Side-chain changes in a nanobody against a Bacillaceae SCP2 domain-containing protein

Target sequence, possibly one domain of the full protein: MRESIELFANEVGGKAHILQLIKKLDLCLKLESEKEEVYLVFKGGRVELLTSNLNSQFQITIKGSEASIAGLLKGEFKLRQGLRWGYYTVEDGPFRDLLVLESIFYLARPLSA

Starting nanobody (VHH): EVQLLESGGGEVQPGGSLRLSCAASGFTISSYGMSWYRQAPGKQREWVSTILVQGGTLYAESVKGRFTISRDNAKNTLYLQMSSLRAEDTAVYYCAKVIDFDDLDDYGGYYYWGQGTLVTVKP

Folding the sequences together gives this model.
Amino acid sequence: MRESIELFANEVGGKAHILQLIKKLDLCLKLESEKEEVYLVFKGGRVELLTSNLNSQFQITIKGSEASIAGLLKGEFKLRQGLRWGYYTVEDGPFRDLLVLESIFYLARPLSA
Amino acid sequence: EVQLLESGGGEVQPGGSLRLSCAASGFTISSYGMSWYRQAPGKQREWVSTILVQGGTLYAESVKGRFTISRDNAKNTLYLQMSSLRAEDTAVYYCAKVIDFDDLDDYGGYYYWGQGTLVTVKP
């Protein structure tokens, strides 16, 4: 899971269109798998990967298998389609922010994929 | 209209077994990932298990090896077979279906919930 998250963070840092979407977010996203939990912090137009020990309250949690979360981060499917398929669950949180996250993950797909 | 009706809860001794059912109407259960959640008194609702559209199953670590999720598509019913029950399994159990984002974008949550069925494991 961490390798896919680090690749995602690097990919979005160099893409101006995705950076504009990231500027719309001020949230902490928790990604929880069977092995670990990690946090993506979207703040100040940047995304950072953090481990647990975060002071701010997270607003959205996505819980699923490492493979399902990796597929989401690579843009292999849209976030809401994975929800329909049961690949992961989403805790309560702002639906508008979930839609922005969906766009970011889908557009961050590597072009060479 | 989506409706979910849980049943099969009750009182059981530690080490015992129960089978929960969730009768679904208003949608075809095989077209969605379906989940069980539970909520103990004074705690947050927690995810228990999911069955994927394609049939794969996922479990919370706390129930893995003891609980089995399944469905009967002909009866449009979701099941949770629980065995080796412990006191910490005492909770109201809910089945859940993700909302249809086309139909209910302005609804307050991400899931349709049933009313729940109470499982009590005696101390």
């Amino acid at each position: 899971m961490r390798e896919s998250i680090e690749l995602f963070a690097n990919e979005v840092g160099g893409k101006a269109h995705i950076l504009q979407l990231i500027k719309k977010l001020d949230l902490c996203l928790k990604l929880e798998s069977e092995k670990e939990e990690v946090y993506l912090v979207f703040k100040g137009g940047r995304v950072e990967l953090l481990t647990s020990n975060l002071n701010s309250q997270f607003q959205i949690t996505i819980k699923g298998s490492e493979a399902s979360i990796a597929g989401l981060l690579k843009g292999e499917f849209k976030l809401r389609q994975g929800l329909r398929w049961g690949y992961y669950t989403v805790e309560d949180g702002p639906f508008r922010d979930l839609l922005v996250l969906e766009s970011i993950f889908y557009l961050a797909r590597p072009l060479s994929a | 209209e989506v409706q979910l009706l849980e049943s099969g809860g009750g009182e059981v001794q530690p080490g015992g077994s129960l089978r929960l059912s969730c009768a679904a109407s208003g949608f075809t259960i095989s077209s969605y990932g379906m989940s069980w959640y539970r909520q103990a008194p004074g705690k947050q609702r927690e995810w228990v298990s999911t069955i994927l559209v394609q049939g794969g199953t996922l479990y919370a670590e706390s129930v893995k090896g003891r609980f089995t999720i399944s469905r009967d598509n002909a009866k449009n019913t979701l099941y949770l077979q629980m065995s080796s029950l412990r006191a910490e399994d005492t909770a109201v159990y809910y089945c859940a279906k993700v909302i249809d984002f086309d139909d209910l974008d302005d609804y307050g949550g991400y899931y349709y919930w049933g009313q729940g069925t109470l499982v009590t494991v005696k101390p």

The site on this SCP2 domain-containing protein includes helical residues Arg80, Leu83, Arg84, Trp85, Phe95 and Leu98, a loop at Gly86 and Tyr87, and neighbouring strands. The nanobody meets it mainly with its three binding loops, CDR1, CDR2 and CDR3. Numbering runs sequentially along each chain and follows no antibody scheme.

All structures and outcomes here are computed predictions about the interface, with nothing measured. Every change is made in the nanobody, and each variant is built from and compared with the working design, the best one so far.

What does L58Y do in CDR2? Predicted binding stays about level, and leucine remains. Leu58 only grazes target Gly86, while tyrosine finds no lasting contact, so the larger ring appears to add nothing.

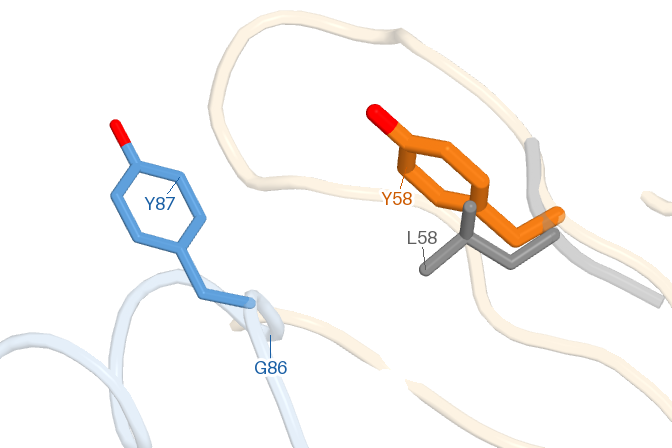
L58Y near Gly86 and Tyr87, with the old side chain gray, the new one orange and target residues blue. Only one of the repeated predictions is pictured each time, with dashes for its possible hydrogen bonds; the description keeps to bonds found in a majority of the models.

How does V53I, also in CDR2, compare? It makes no clear predicted difference and is not kept. Valine and isoleucine both rest against target Trp85 and form a backbone-to-backbone hydrogen bond with it. That bond uses no side-chain atoms, which may explain why a similar branched residue serves equally well.

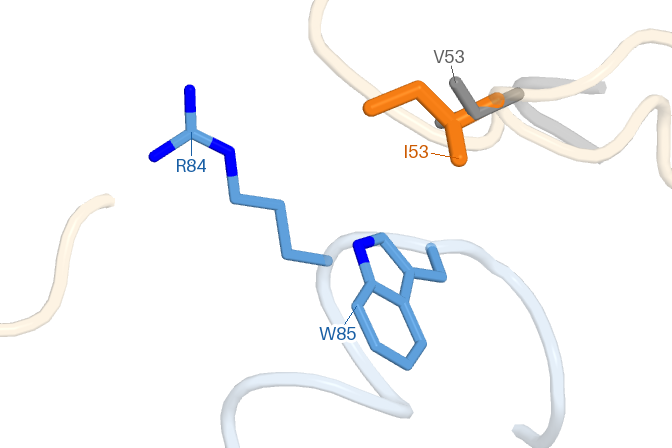
V53I beside target Arg84 and Trp85.

What happens with F101V in CDR3? The predicted loss is large. Phe101 lies against target Arg80, Leu83 and Phe95, whereas the valine variant cannot be placed on the target with confidence. Valine is hydrophobic too, but probably too short to cover the surface that the ring spans.

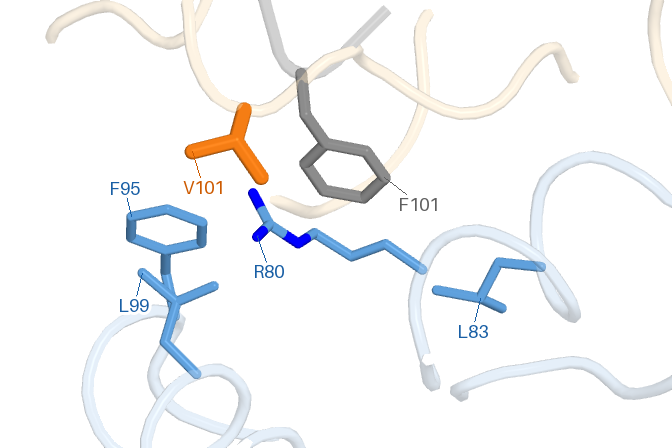
F101V among target Arg80, Leu83, Phe95 and Leu99.

What comes of pairing V98I and L104N in CDR3? Predicted binding is stronger, and both enter the working design. Ile98 leans on target Leu83 as valine did, position 104 has no stable target contact before or after, and the nanobody's Tyr111 now settles against target Val90. Isoleucine's extra carbon may fill the interface more snugly, but neither change can be credited alone.

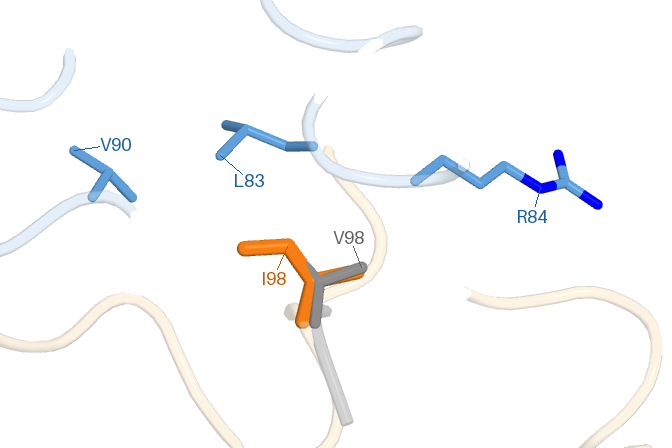
V98I near target Leu83, Arg84 and Val90.

How does F101E fare? Predicted binding is far weaker. The ring's contacts with target Arg80, Leu83 and Phe95 give way to a complex too uncertain to interpret. Glutamate could in principle pair with the arginine, but its charge is probably unwelcome beside the two hydrophobic residues.

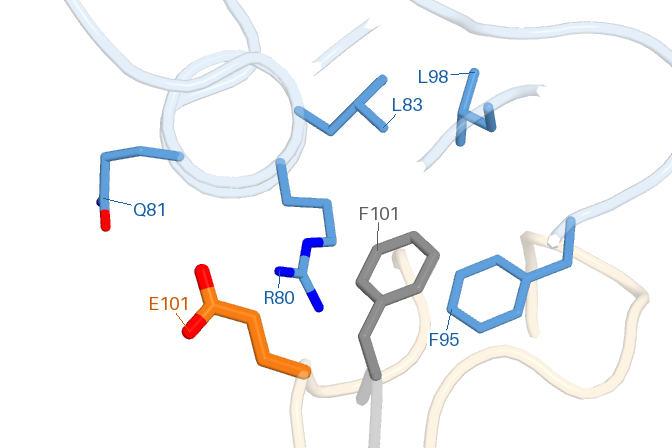
F101E laid onto the earlier design's pose, near target Arg80, Leu83 and Phe95.

What about F101A? This also brings a large predicted loss, so Phe101 stays. No reliable binding arrangement emerges. Alanine removes the ring without adding charge, which suggests that giving up the packing against target Arg80, Leu83 and Phe95 is costly in itself.

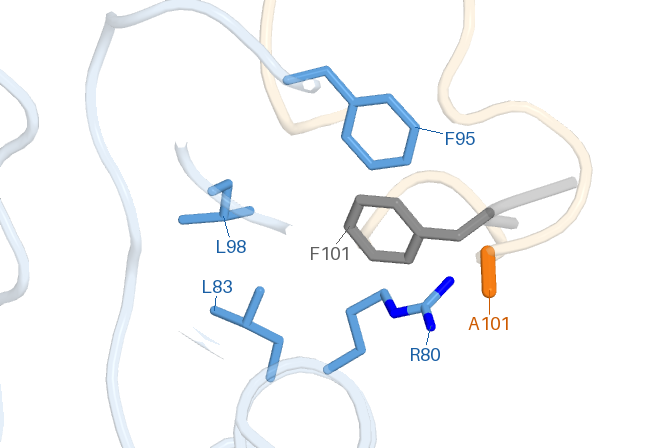
F101A overlaid on the earlier design's pose, with target Arg80, Leu83, Phe95 and Leu98.

What is the effect of Y110F in CDR3? It weakens predicted binding. Tyr110 sits against target Val90, Asp92, Gly93, Phe95 and Leu98, and hydrogen-bonds to the target backbone at Gly93, Pro94 and Phe95. Phenylalanine keeps the packing but lacks the hydroxyl and loses those bonds. New contacts, from the ring to target Glu91 and from the nanobody's Trp47 to target Lys63, apparently cannot compensate.

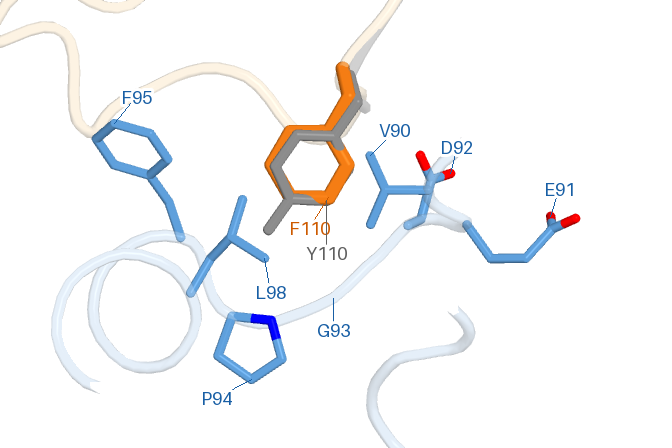
Y110F beside target Val90 through Phe95 and Leu98.

How do T50F in CDR2 and Y111F in CDR3 perform together? They give a predicted loss, and neither is kept. Thr50 touches target Gly86, and phenylalanine extends that contact to target Tyr88 and Thr89. Phe111 loses tyrosine's hydrogen bond to the backbone of target Val90 and only skims the surface.

The nanobody also shifts: its Trp47 and Leu58 meet target Lys63 and Gly64, and its Asp102 forms a salt bridge with target Arg84. Meanwhile its Gly33 and Val53 lose their backbone hydrogen bonds to target Arg84 and Trp85. The lost bonds may outweigh the new contacts, though each change's share is unknown.

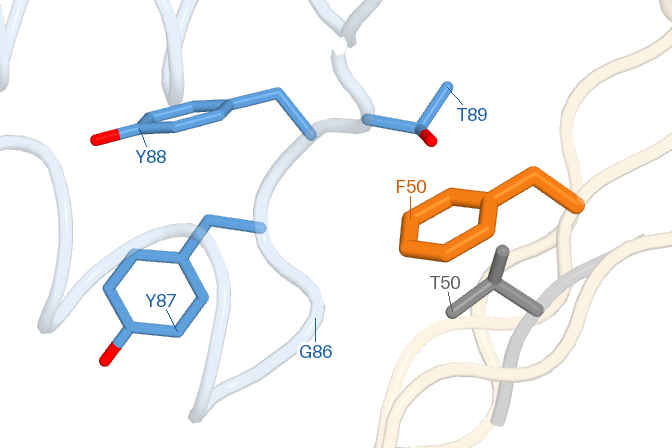
T50F alongside target Gly86, Tyr87, Tyr88 and Thr89.

What does G33L do in CDR1? Predicted binding becomes much weaker, so glycine stays. The backbone of Gly33 hydrogen-bonds to that of target Arg84, and with leucine the nanobody has no dependable placement. Having no side chain probably lets glycine bring the backbones close together.

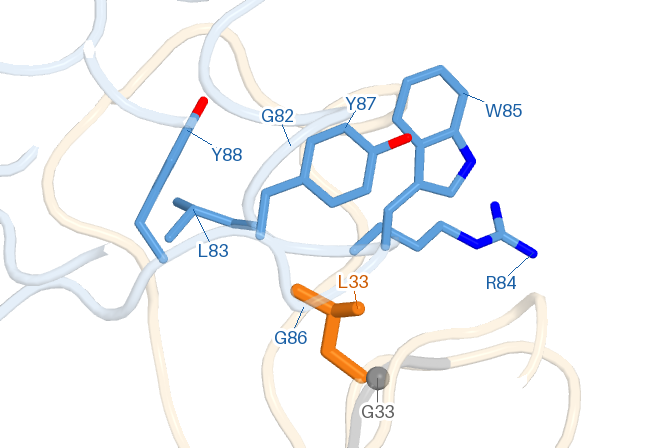
G33L laid onto the earlier design's pose, beside target Gly82 through Tyr88.

Where does Y110H lead? It leads to a large predicted loss. Tyrosine's packing and hydrogen bonds around target Gly93 and Phe95 are replaced by an uncertain fit. Histidine is aromatic and can form hydrogen bonds, but its smaller, more polar ring probably cannot both cover this surface and reach the target backbone.

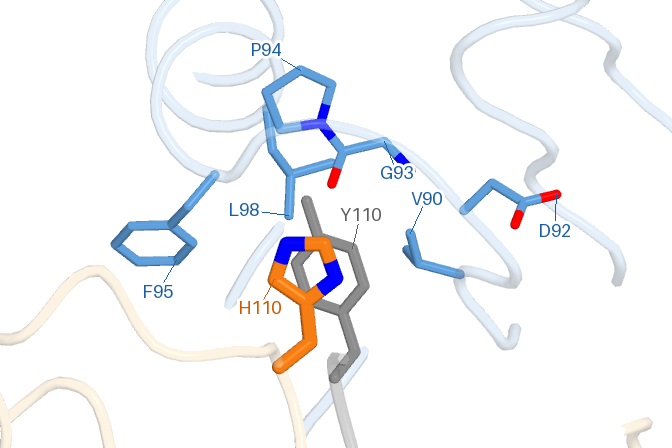
Y110H near target Val90, Gly93, Phe95 and Leu98.

What follows from L52T in CDR2? There is a predicted gain, and Thr52 joins the working design. Leucine contacts target Gly86 and Tyr87; threonine touches only the latter, which gains a hydrogen bond from the nanobody's Gln54. A smaller side chain may let the two loops settle into a better arrangement.

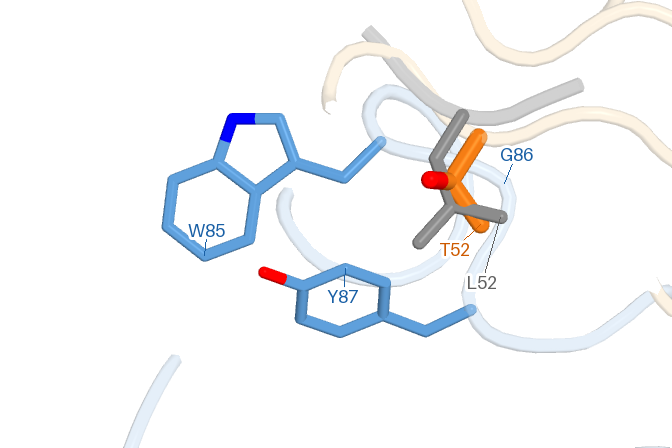
L52T beside target Trp85, Gly86 and Tyr87.

How does L58R turn out? It strengthens predicted binding and is carried forward. Leu58 only brushes target Ser65, Gly86 and Tyr87, whereas arginine lies against target Gly64 and Ser65. Its long, flexible chain may reach a polar edge that neither leucine nor the earlier tyrosine engages. No salt bridge appears, so the gain cannot simply be assigned to charge.

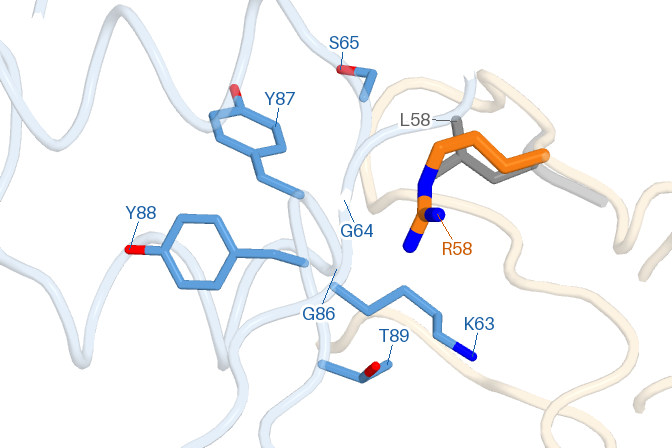
L58R with target Lys63 through Ser65 and Gly86 through Thr89.

What happens with Y111V in CDR3? Predicted binding is far weaker, and tyrosine is retained. Tyr111 rests on target Val90 and hydrogen-bonds to its backbone, while valine scarcely reaches it. The nanobody's Tyr37 and Tyr110 pick up contacts with target Glu91, including a backbone hydrogen bond from Tyr110, but these seem a poor substitute for the missing ring and hydroxyl.

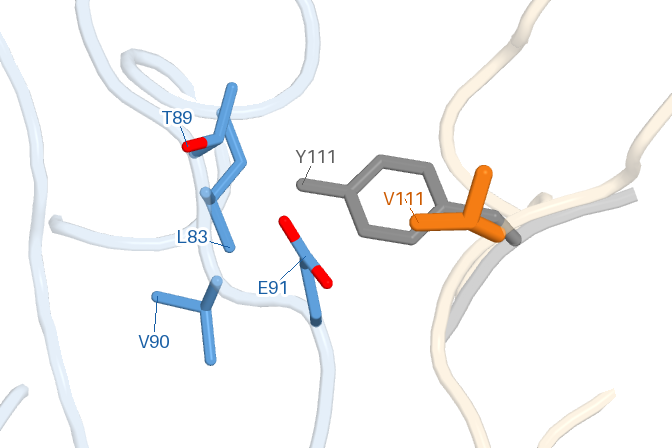
Y111V near target Leu83, Thr89, Val90 and Glu91.

What if R58L and F101E are combined? The pair produces a large predicted loss and is set aside. Leu58 gives up target Gly64 and Ser65. Glu101 forms a salt bridge with target Arg80 but leaves target Leu83 and Phe95. Elsewhere in the nanobody, Ile98 gains contact with target Arg84 and Tyr110 loses target Gly93. Earlier variants suggest both changes contribute, and the charge pair does not rescue them.

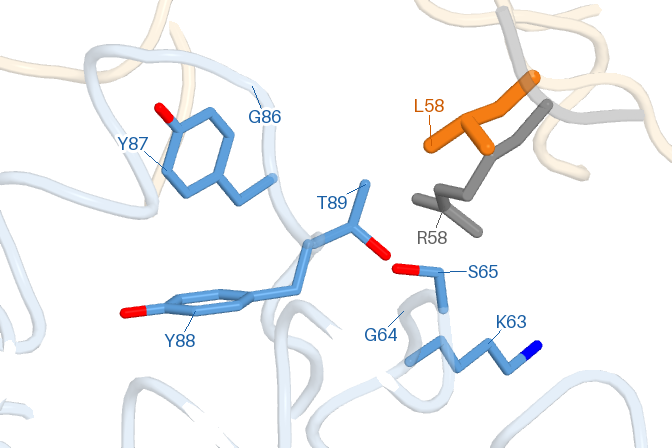
R58L near target Gly64, Ser65, Gly86 and Tyr87.

How does Y110R compare? Predicted binding falls sharply. Tyr110 now packs against target Val90, Gly93, Phe95 and Leu98 and bonds to the backbone there. Arginine merely grazes target Asp92, and the nanobody's Tyr111 loses its packing on target Val90. A flexible, charged chain seems ill suited to this largely nonpolar patch, even with an acidic residue nearby.

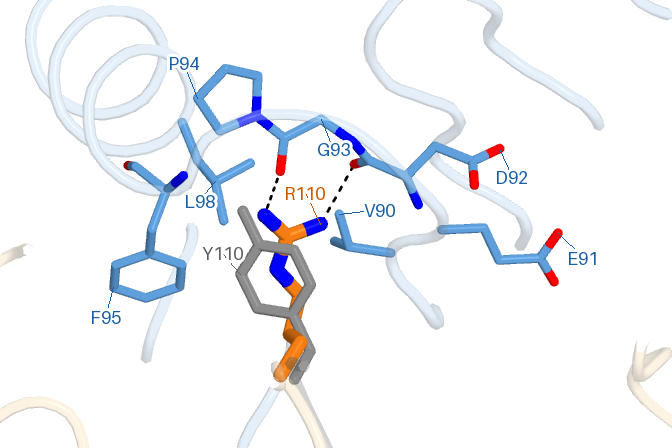
Y110R beside target Val90 through Phe95 and Leu98.

What does I98M bring to CDR3? It brings a predicted loss, so isoleucine stays. Both side chains touch target Leu83, and the contacts do not explain the difference. One possibility is that a stiffer, branched side chain fits better than flexible methionine.

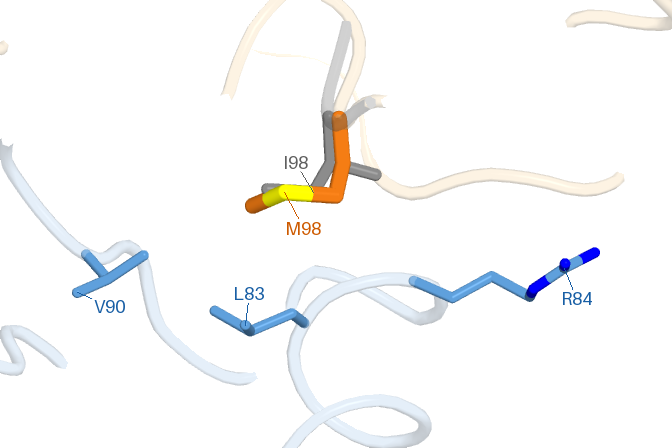
I98M with target Leu83, Arg84 and Val90.

What is the result of T52R? Predicted binding is much weaker, and threonine remains. Thr52 sits against target Tyr87, while the arginine variant yields no trustworthy complex. Given that threonine also outperforms leucine, room beside this target loop is probably limited, although charge may matter too.

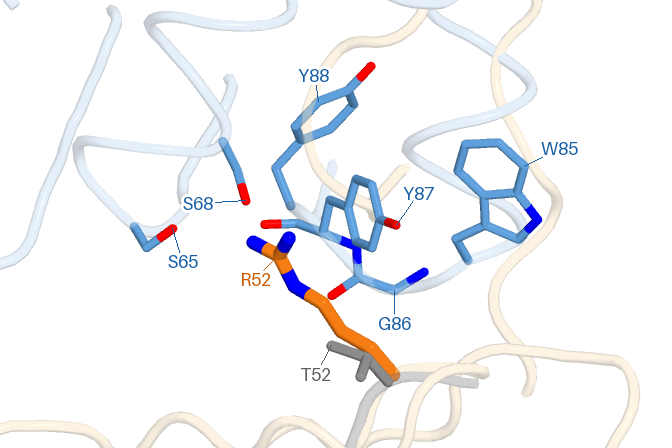
T52R overlaid on the earlier design's pose, near target Ser65, Ser68 and Trp85 through Tyr88.

What do V53F in CDR2 and Y107K in CDR3 do together? Predicted binding is essentially unchanged, and neither is adopted. Phe53 keeps valine's packing and backbone bond with target Trp85 and also reaches target Tyr87, which loses its hydrogen bond to the nanobody's Gln54. These effects may cancel. Position 107 makes no consistent target contact with either side chain.

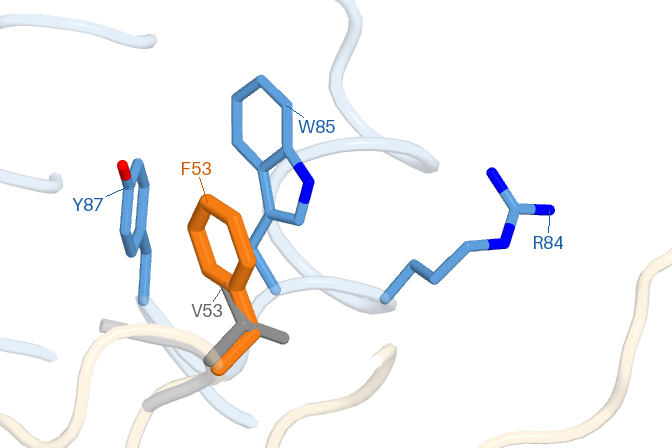
V53F beside target Arg84, Trp85 and Tyr87.

The best design overall carries L52T, L58R, V98I and L104N. Its interface is confidently modelled, and its predicted binding is far stronger than that of the start.

Final nanobody: EVQLLESGGGEVQPGGSLRLSCAASGFTISSYGMSWYRQAPGKQREWVSTITVQGGTRYAESVKGRFTISRDNAKNTLYLQMSSLRAEDTAVYYCAKIIDFDDNDDYGGYYYWGQGTLVTVKP

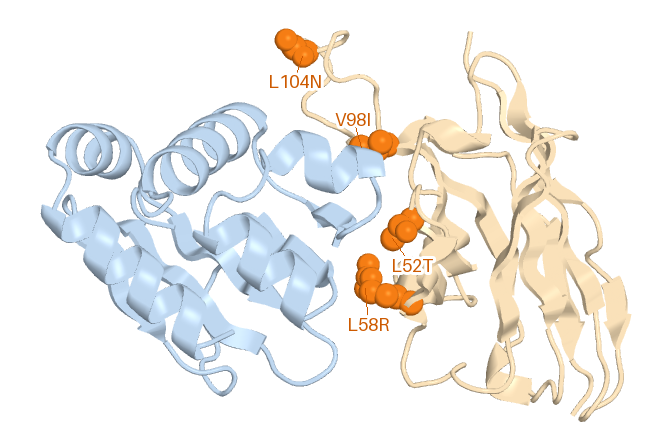
The final complex, with the target pale blue, the nanobody pale orange and side chains that differ from the start as orange spheres.

So what does this target want from a binder? The predictions favor aromatic side chains in CDR3: Phe101 against target Arg80, Leu83 and Phe95, and tyrosines at 110 and 111 that combine packing with hydrogen bonds to the target backbone at Gly93, Phe95 and Val90. At nanobody position 98, they prefer isoleucine to methionine against target Leu83.

In CDR1 and CDR2, they favor Gly33 and a hydrophobic residue at 53, both making backbone bonds, to target Arg84 and Trp85 respectively. Position 53 tolerates several sizes, while compact threonine suits 52 beside target Tyr87, and long arginine suits 58 beside target Gly64 and Ser65.

They disfavor bulk at nanobody positions 33 and 52, small or acidic replacements for Phe101, and giving up the tyrosine at 110 or 111. Across these variants, new contacts do not make up for lost aromatic packing or lost hydrogen bonds to the target's backbone.